# Designing a minibinder for 6-carboxy-5,6,7,8-tetrahydropterin synthase

The target is 6-carboxy-5,6,7,8-tetrahydropterin synthase from an Armatimonadota bacterium, possibly one domain of it. Its site combines strands, loops and part of a helix.

Target sequence: MYEIAIEDTFDAAHCLRDYEGSCSNLHGHTYRVRAAFRFRSLADSGLAFDFKKAKDLLKSILDHLDHKYINELSEFSIQNPSAENIARHIFDRIKDQVEQVYSVSVWETPTSCATYFEED

Starting binder, 72 residues: GKGPLYEIELEPLSPEAKEFAEKAKKLVEVLDEVIERLGLSEEEQKESYEKFYENNLPRYKEKGVKQTLRRV

Here is the predicted structure of the unmutated complex.
Amino acid sequence: MYEIAIEDTFDAAHCLRDYEGSCSNLHGHTYRVRAAFRFRSLADSGLAFDFKKAKDLLKSILDHLDHKYINELSEFSIQNPSAENIARHIFDRIKDQVEQVYSVSVWETPTSCATYFEED
Amino acid sequence: GKGPLYEIELEPLSPEAKEFAEKAKKLVEVLDEVIERLGLSEEEQKESYEKFYENNLPRYKEKGVKQTLRRV
């Protein structure tokens, strides 16, 4: 079993709504994102997956979030754009194109990370 | 209501920093727009702008972008 990982960032504004749907804690963050992929075998080239292709896929997904107020995106109109929910959203978008995605980690600060992963 | 009560100014310190500064300015514009749309109080605006300034100061310095926060 092989694992490869790539990282990228995006910048966005978000707010975590309270029980009444009110937002008083608007913040802008640079989010760090890591995507990890797992493969059982290598291609003839000796690569599990092309890092450039992995980075291009992640960038295309993050471009949708980048420089947005992500609360207004349809995927966050009901659920709050917490690091946990962002990680799962990115995971699901990657999974739609690359079955072998294992995990997505999202940092809101340099020292705080939320990870969504699936064991199969 | 009133527009934003605080301003974040971003100045590239070299030609190499211009592209990053333009992206950073767009994020500030998003913050400004949402603050106005949500009708945040002066205290809430101050907290949001100060948090933005503090969170981004190290990276903007690293990328060669001068960040200034002021009351309008």
């Amino acid at each position: 079993m092989y694992e490869i990982a790539i990282e990228d960032t995006f910048d966005a504004a978000h707010c975590l709504r309270d029980y009444e749907g009110s937002c008083s804690n608007l913040h802008g963050h640079t989010y760090r994102v890591r995507a990890a992929f797992r493969f059982r075998s290598l291609a003839d080239s000796g690569l599990a997956f092309d890092f450039k292709k992995a980075k291009d896929l992640l960038k295309s997904i993050l471009d949708h979030l980048d420089h947005k107020y992500i609360n207004e995106l349809s995927e966050f109109s009901i659920q709050n754009p917490s690091a946990e929910n962002i990680a799962r959203h990115i995971f699901d978008r990657i999974k739609d194109q690359v079955e072998q995605v294992y995990s997505v980690s999202v940092w809101e600060t340099p020292t705080s990370c939320a990870t969504y992963f699936e064991e199969d | 209501g009133k527009g934003p009560l605080y301003e974040i100014e971003l100045e590239p310190l070299s030609p190499e920093a211009k592209e990053f500064a333009e992206k950073a300015k767009k994020l500030v514009e998003v913050l400004d727009e949402v603050i106005e749309r949500l009708g945040l109080s002066e205290e809430e605006q101050k907290e949001s702008y100060e948090k933005f300034y503090e969170n981004n100061l190290p990276r903007y310095k690293e990328k060669g972008v001068k960040q200034t926060l002021r009351r309008v």

Every structure and binding effect here comes from computer prediction, not measurement. Each trial changes the binder and is compared with the parent sequence, the best design so far. The starting binder has no reliable pose, so its contacts are unknown.

## Trial 1: L27→Q

Binder L27, in helix 1, becomes polar glutamine. Does binding go up, go down or stay flat?

Prediction: Down. There is still no reliable pose to explain why.

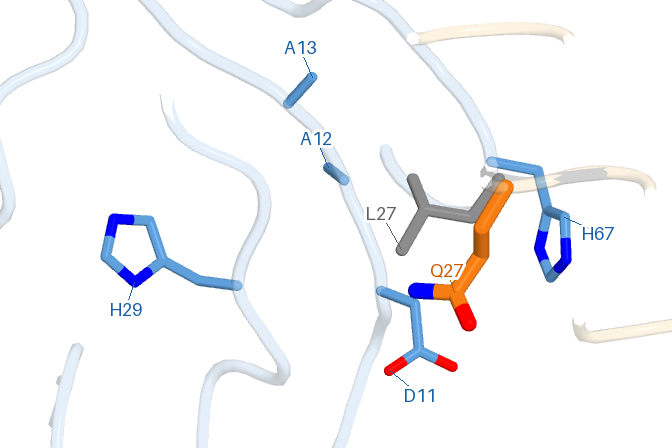
L27→Q near target D11, A12 and H67, with the old side chain grey, the new one orange and target residues blue. Here and below, any dashes link polar atoms that lie close in one sampled model; the text follows the consensus of the predictions, so the two can differ.

## Trial 2: L27→V

The same leucine becomes the smaller, branched valine. Is binding worse or better?

Prediction: Worse. The pose remains uncertain, and so does the cause.

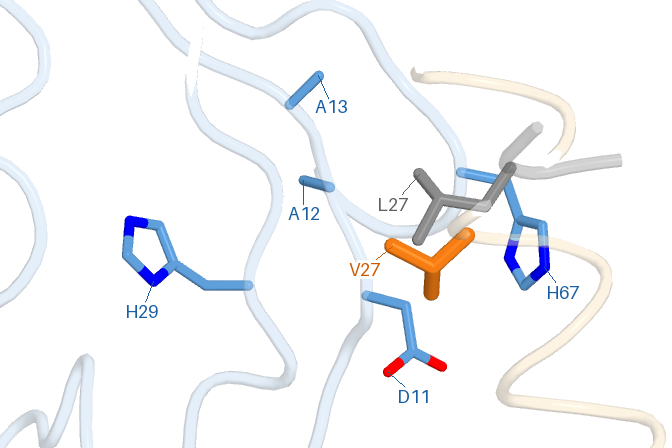
L27→V near target D11, A12 and H67.

## Trial 3: I35→F, R37→K, L38→M

These helix 1 changes keep two positions hydrophobic and one positive. Would you call them favourable?

Prediction: No, unfavourable. No dependable pose emerges, and their effects cannot be separated.

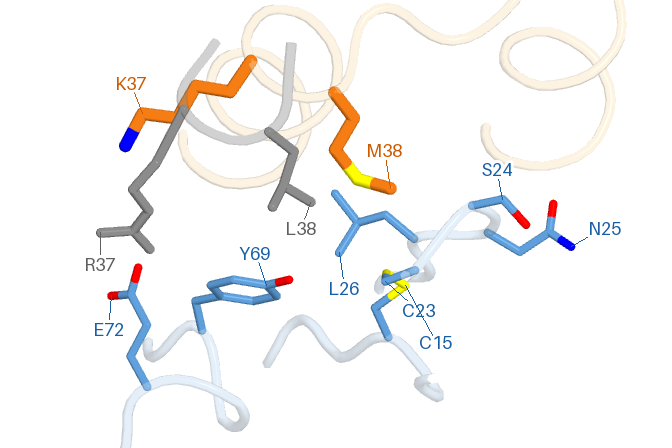
L38→M and R37→K near target L26, Y69 and E72.

## Trial 4: A24→K

A small helix 1 alanine becomes a long, positive lysine. Is binding up, down or flat?

Prediction: Up, by a lot. A credible pose appears, with K24 forming a salt bridge to target D11 and a hydrogen bond to target T30. The charge pair probably fixes the helix in place. This becomes the parent sequence.

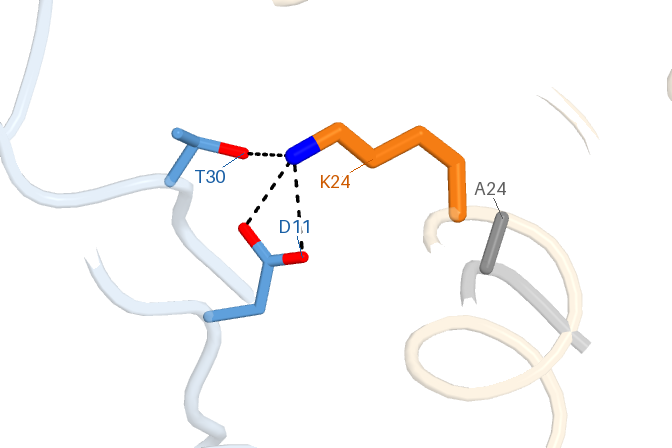
A24→K near target D11 and T30.

## Trial 5: K24→F, L40→V

Binder K24 holds target D11 and T30, while binder loop residue L40 rests on target L26. Do these replacements make binding worse or better?

Prediction: Much worse. The pose becomes unreliable. Phenylalanine cannot form the salt bridge, a likely cause, though V40 may contribute.

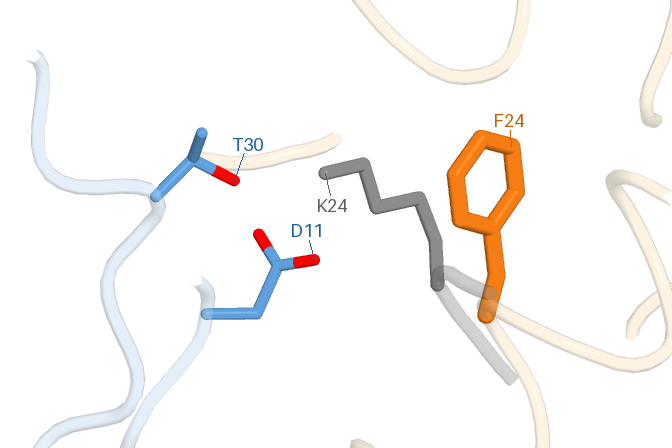
K24→F near target D11 and T30.

## Trial 6: L27→F, V34→A, S48→A

Binder L27 touches target D11 and A12, and binder V34 touches target L26 and Y69. In helix 2, S48 hydrogen-bonds to the backbone of target L26. Is this combination favourable?

Prediction: Yes, strongly favourable. F27 keeps leucine's contacts and adds target G28, H29 and H67. A34 keeps valine's partners, A48 packs against target L26, and binder L38 gains target L26 and Y69. A broad ring with smaller side chains elsewhere may seat the binder more closely, but no change is isolated. All three carry forward.

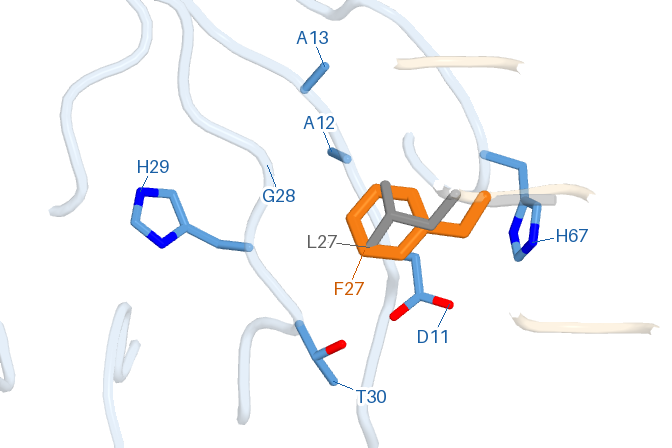
L27→F near target D11, A12, G28, H29 and H67.

## Trial 7: E7→K, R37→K

Binder E7, in a strand, has no lasting target contact, while binder R37 forms a salt bridge with target E72. Up, down or flat?

Prediction: Up. K37 keeps the bridge and also packs against E72, binder L40 gains target S24, and K7 makes no steady contact. Which change helps is unclear, and both enter the parent sequence.

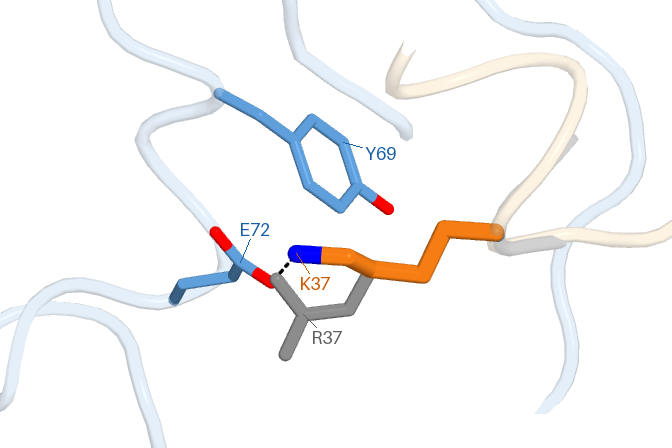
R37→K near target Y69 and E72.

## Trial 8: K26→I, L38→K, E47→H

Binder K26 and E47 only graze target H67 and N25, respectively. Binder L38 lies against target L26 and Y69. Is binding worse or better after these changes?

Prediction: Much worse. No trustworthy pose remains. Placing a charge on the hydrophobic patch at 38 is a plausible cause, though the other changes may matter.

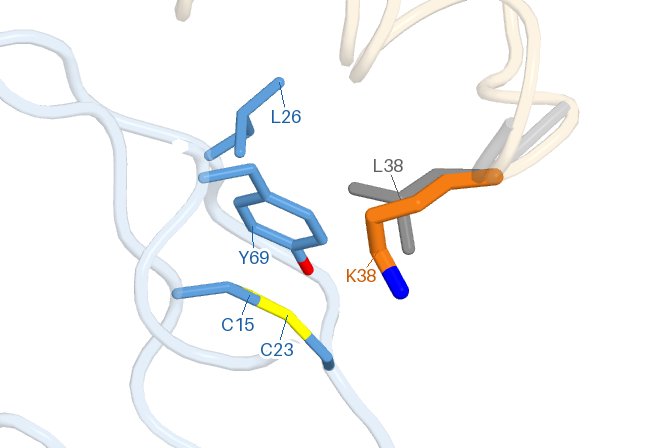
L38→K near target C23, L26 and Y69.

## Trial 9: L38→W

Binder L38, against target L26 and Y69, becomes bulky tryptophan. Is that favourable?

Prediction: No, strongly unfavourable. W38 touches target C23 and Y69 and hydrogen-bonds to Y69, but loses target L26. Binder L40 also loses target S24. The new bond apparently cannot repay the loss of leucine's fit.

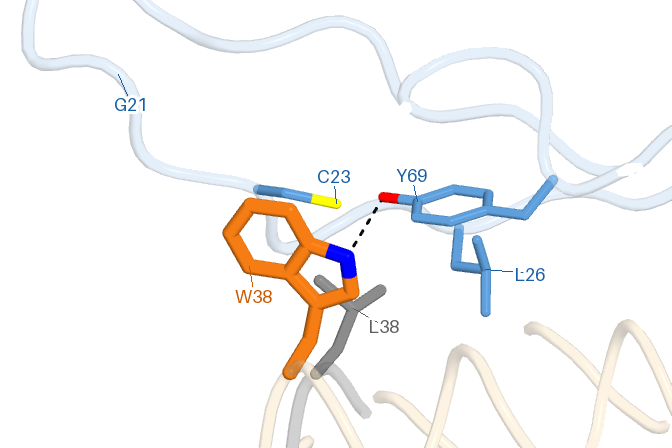
L38→W near target C23, L26 and Y69.

## Trial 10: K37→Y

Binder K37 packs and forms a salt bridge with target E72. Does tyrosine send binding up, send it down or leave it flat?

Prediction: About flat. Y37 lies against target Y69 instead, so aromatic packing may offset the lost bridge. The parent sequence keeps lysine.

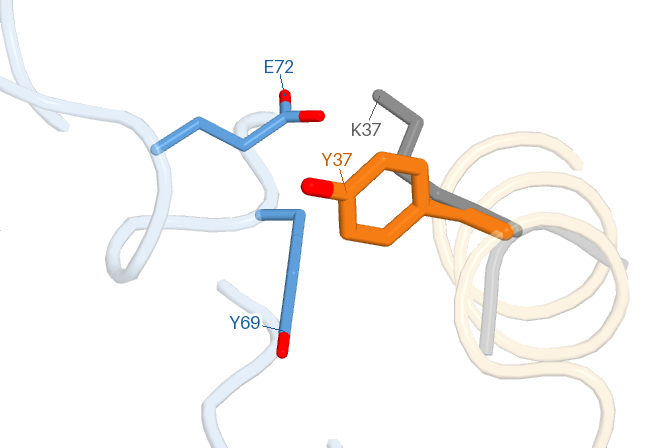
K37→Y near target Y69 and E72.

## Trial 11: F27→L, V30→I

Binder F27 spans target D11, A12, G28, H29 and H67, and binder V30 touches target H67 and K68. Worse or better?

Prediction: Much worse. I30 keeps valine's partners, but L27 reaches only target D11 and A12. Binder K23 loses its backbone hydrogen bond to target H67, and binder L38 loses target L26. Removing the ring probably loosens the fit, though isoleucine could share the blame.

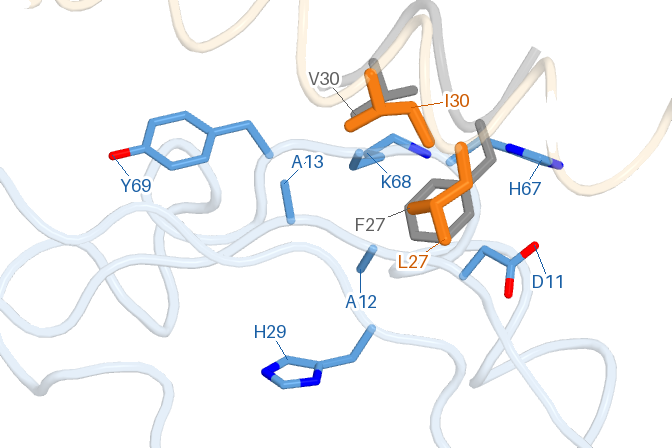
F27→L and V30→I near target D11, A12, H67 and K68.

## Trial 12: K37→I, L38→R

Binder K37 pairs with target E72, and binder L38 covers target L26 and Y69. Would you expect these changes to be favourable?

Prediction: No, unfavourable. I37 shifts to target Y69. R38 touches target C23 and hydrogen-bonds to Y69, but leaves target L26 and approaches the positive target R17. Lost packing and charge repulsion may both count.

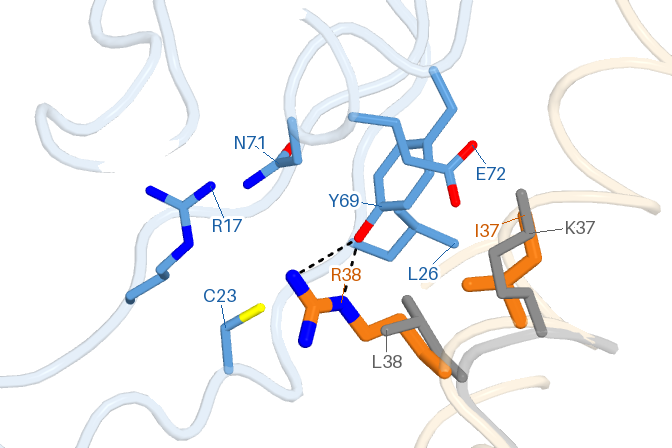
L38→R and K37→I near target R17, L26, Y69 and E72.

## Trial 13: K24→N, K26→N

Binder K24 bridges to target D11, while binder K26 brushes target H67. With two asparagines, is binding up, down or flat?

Prediction: Sharply down. N24 only grazes target D11 and H67, and N26 has no stable contact. Binder R59 picks up target D11 and T30, apparently without compensating. The short, neutral residue at 24 is the likelier cause.

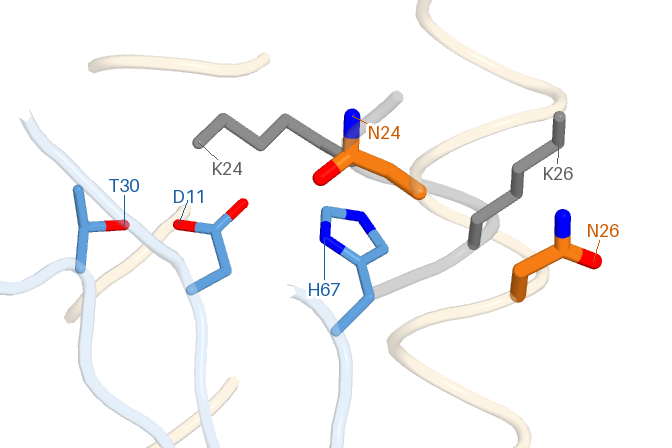
K24→N and K26→N near target D11, T30 and H67.

## Trial 14: A48→Y

Binder A48 lightly touches target L26. Is a tyrosine here worse or better?

Prediction: Much worse. The model no longer places the binder reliably, suggesting too little room for the ring.

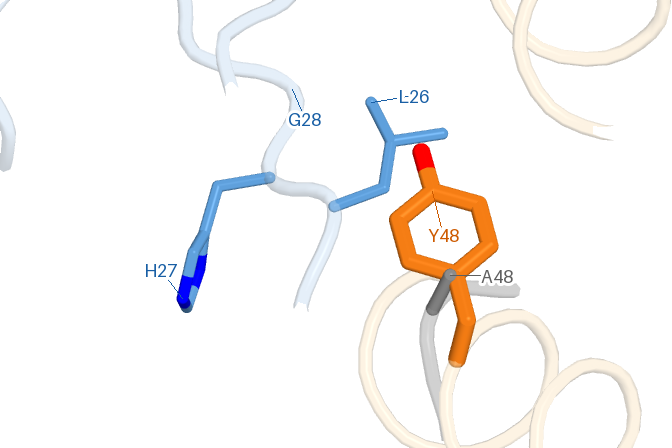
A48→Y near target L26, H27 and G28.

## Trial 15: F27→M, A34→V

Binder F27 stretches from target D11 to H29 and H67, while binder A34 sits on target L26 and Y69. Are these replacements favourable?

Prediction: No, strongly unfavourable. M27 gains target A13 but loses G28 and H29. V34 keeps alanine's partners, yet binder L38 and L40 both lose target L26. The missing ring, extra bulk at 34, or both may unseat the helix.

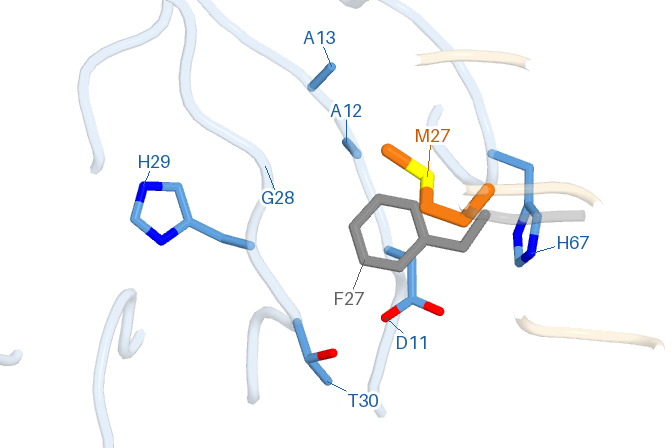
F27→M near target A13, G28, H29 and H67.

## Trial 16: K24→Y

Binder K24, salt-bridged to target D11, becomes tyrosine. Up, down or flat?

Prediction: Far down. Y24 packs and hydrogen-bonds with D11, binder R59 again takes up target D11 and T30, and binder L38 loses target Y69. A hydrogen bond seems a poor substitute for positive charge at 24.

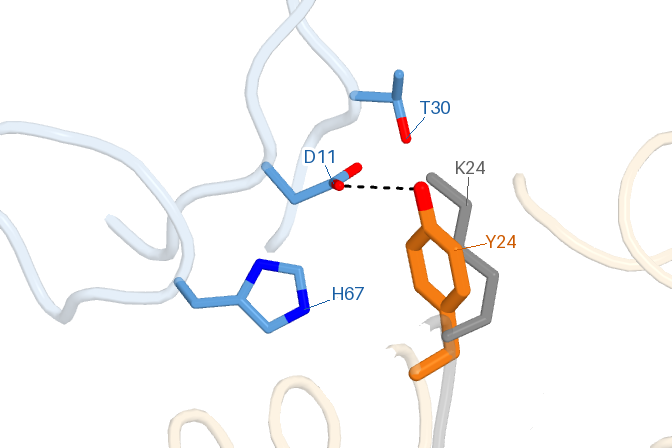
K24→Y near target D11, T30 and H67.

## Trial 17: V30→H, K37→M

Binder V30 rests on target H67 and K68, and binder K37 pairs with target E72. Do these changes leave binding worse or better?

Prediction: Much worse. The pose is no longer dependable. Since tyrosine at 37 does without the salt bridge, the larger, polar histidine at 30 is the stronger suspect.

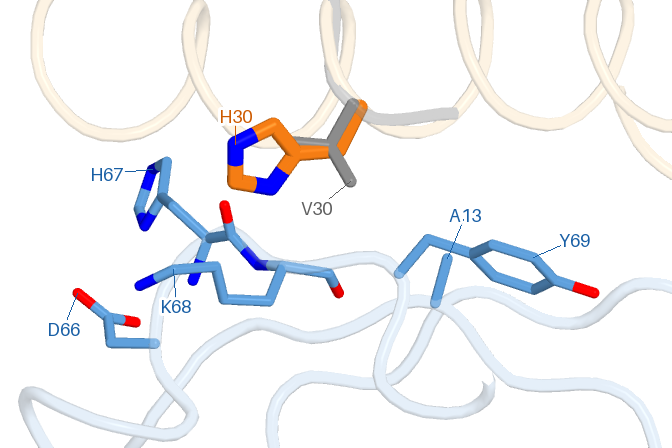
V30→H, laid onto the earlier design's pose, near target H67, K68 and Y69.

## Trial 18: K51→T, N56→H

In helix 2, K51 has no regular target contact and N56 skims target T30. Is this pair of changes favourable?

Prediction: Yes, favourable. H56 hydrogen-bonds to the backbone of target G28 and packs against target H29, while T51 brushes target H27. Histidine's contacts may explain the gain, though it is not tested alone. Both changes are kept.

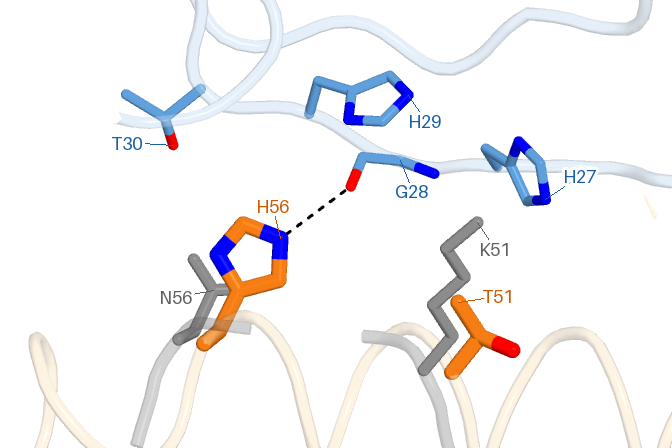
N56→H and K51→T near target H27, G28, H29 and T30.

## What this target wants from a binder

The best design comes from trial 18 and carries E7→K, A24→K, L27→F, V34→A, R37→K, S48→A, K51→T and N56→H. Its modelled interface is confident, and its predicted binding is far better than the starting binder's.

Final sequence: GKGPLYKIELEPLSPEAKEFAEKKKKFVEVLDEAIEKLGLSEEEQKEAYETFYENHLPRYKEKGVKQTLRRV

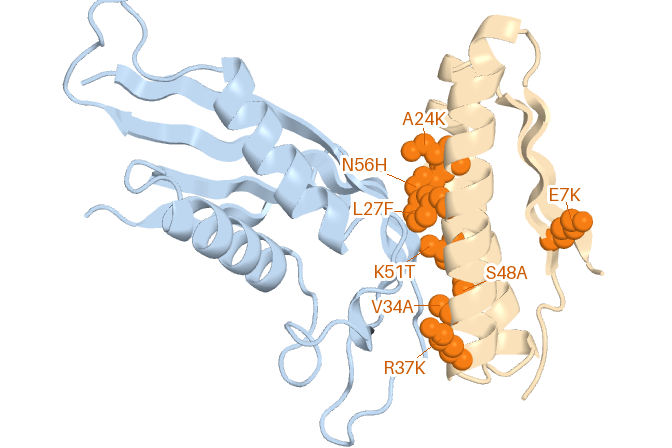
The final complex, with the target pale blue, the binder pale orange and side chains that differ from the start as orange spheres.

The predictions favour a helix 1 anchored by a positive lysine at 24, facing target D11. They also favour phenylalanine at 27, spanning target D11, A12, G28, H29 and H67, although its evidence comes from combined changes. Binder K23 and the compact V30 add contacts around target H67.

Target L26 gathers hydrophobic partners of small to moderate size: binder L31, A34, I35, L38 and A48, with A34 and L38 also meeting target Y69. In helix 2, F52 and H56 cover target G28 and H29. Position 37 has some freedom, with lysine facing target E72 and tyrosine facing target Y69 predicted to do about equally well.

The predictions argue against neutral residues at 24, giving up the ring at 27, and large rings at 38 or 48. Less certainly, they disfavour positive charge at 38 and extra bulk at 30 or 34.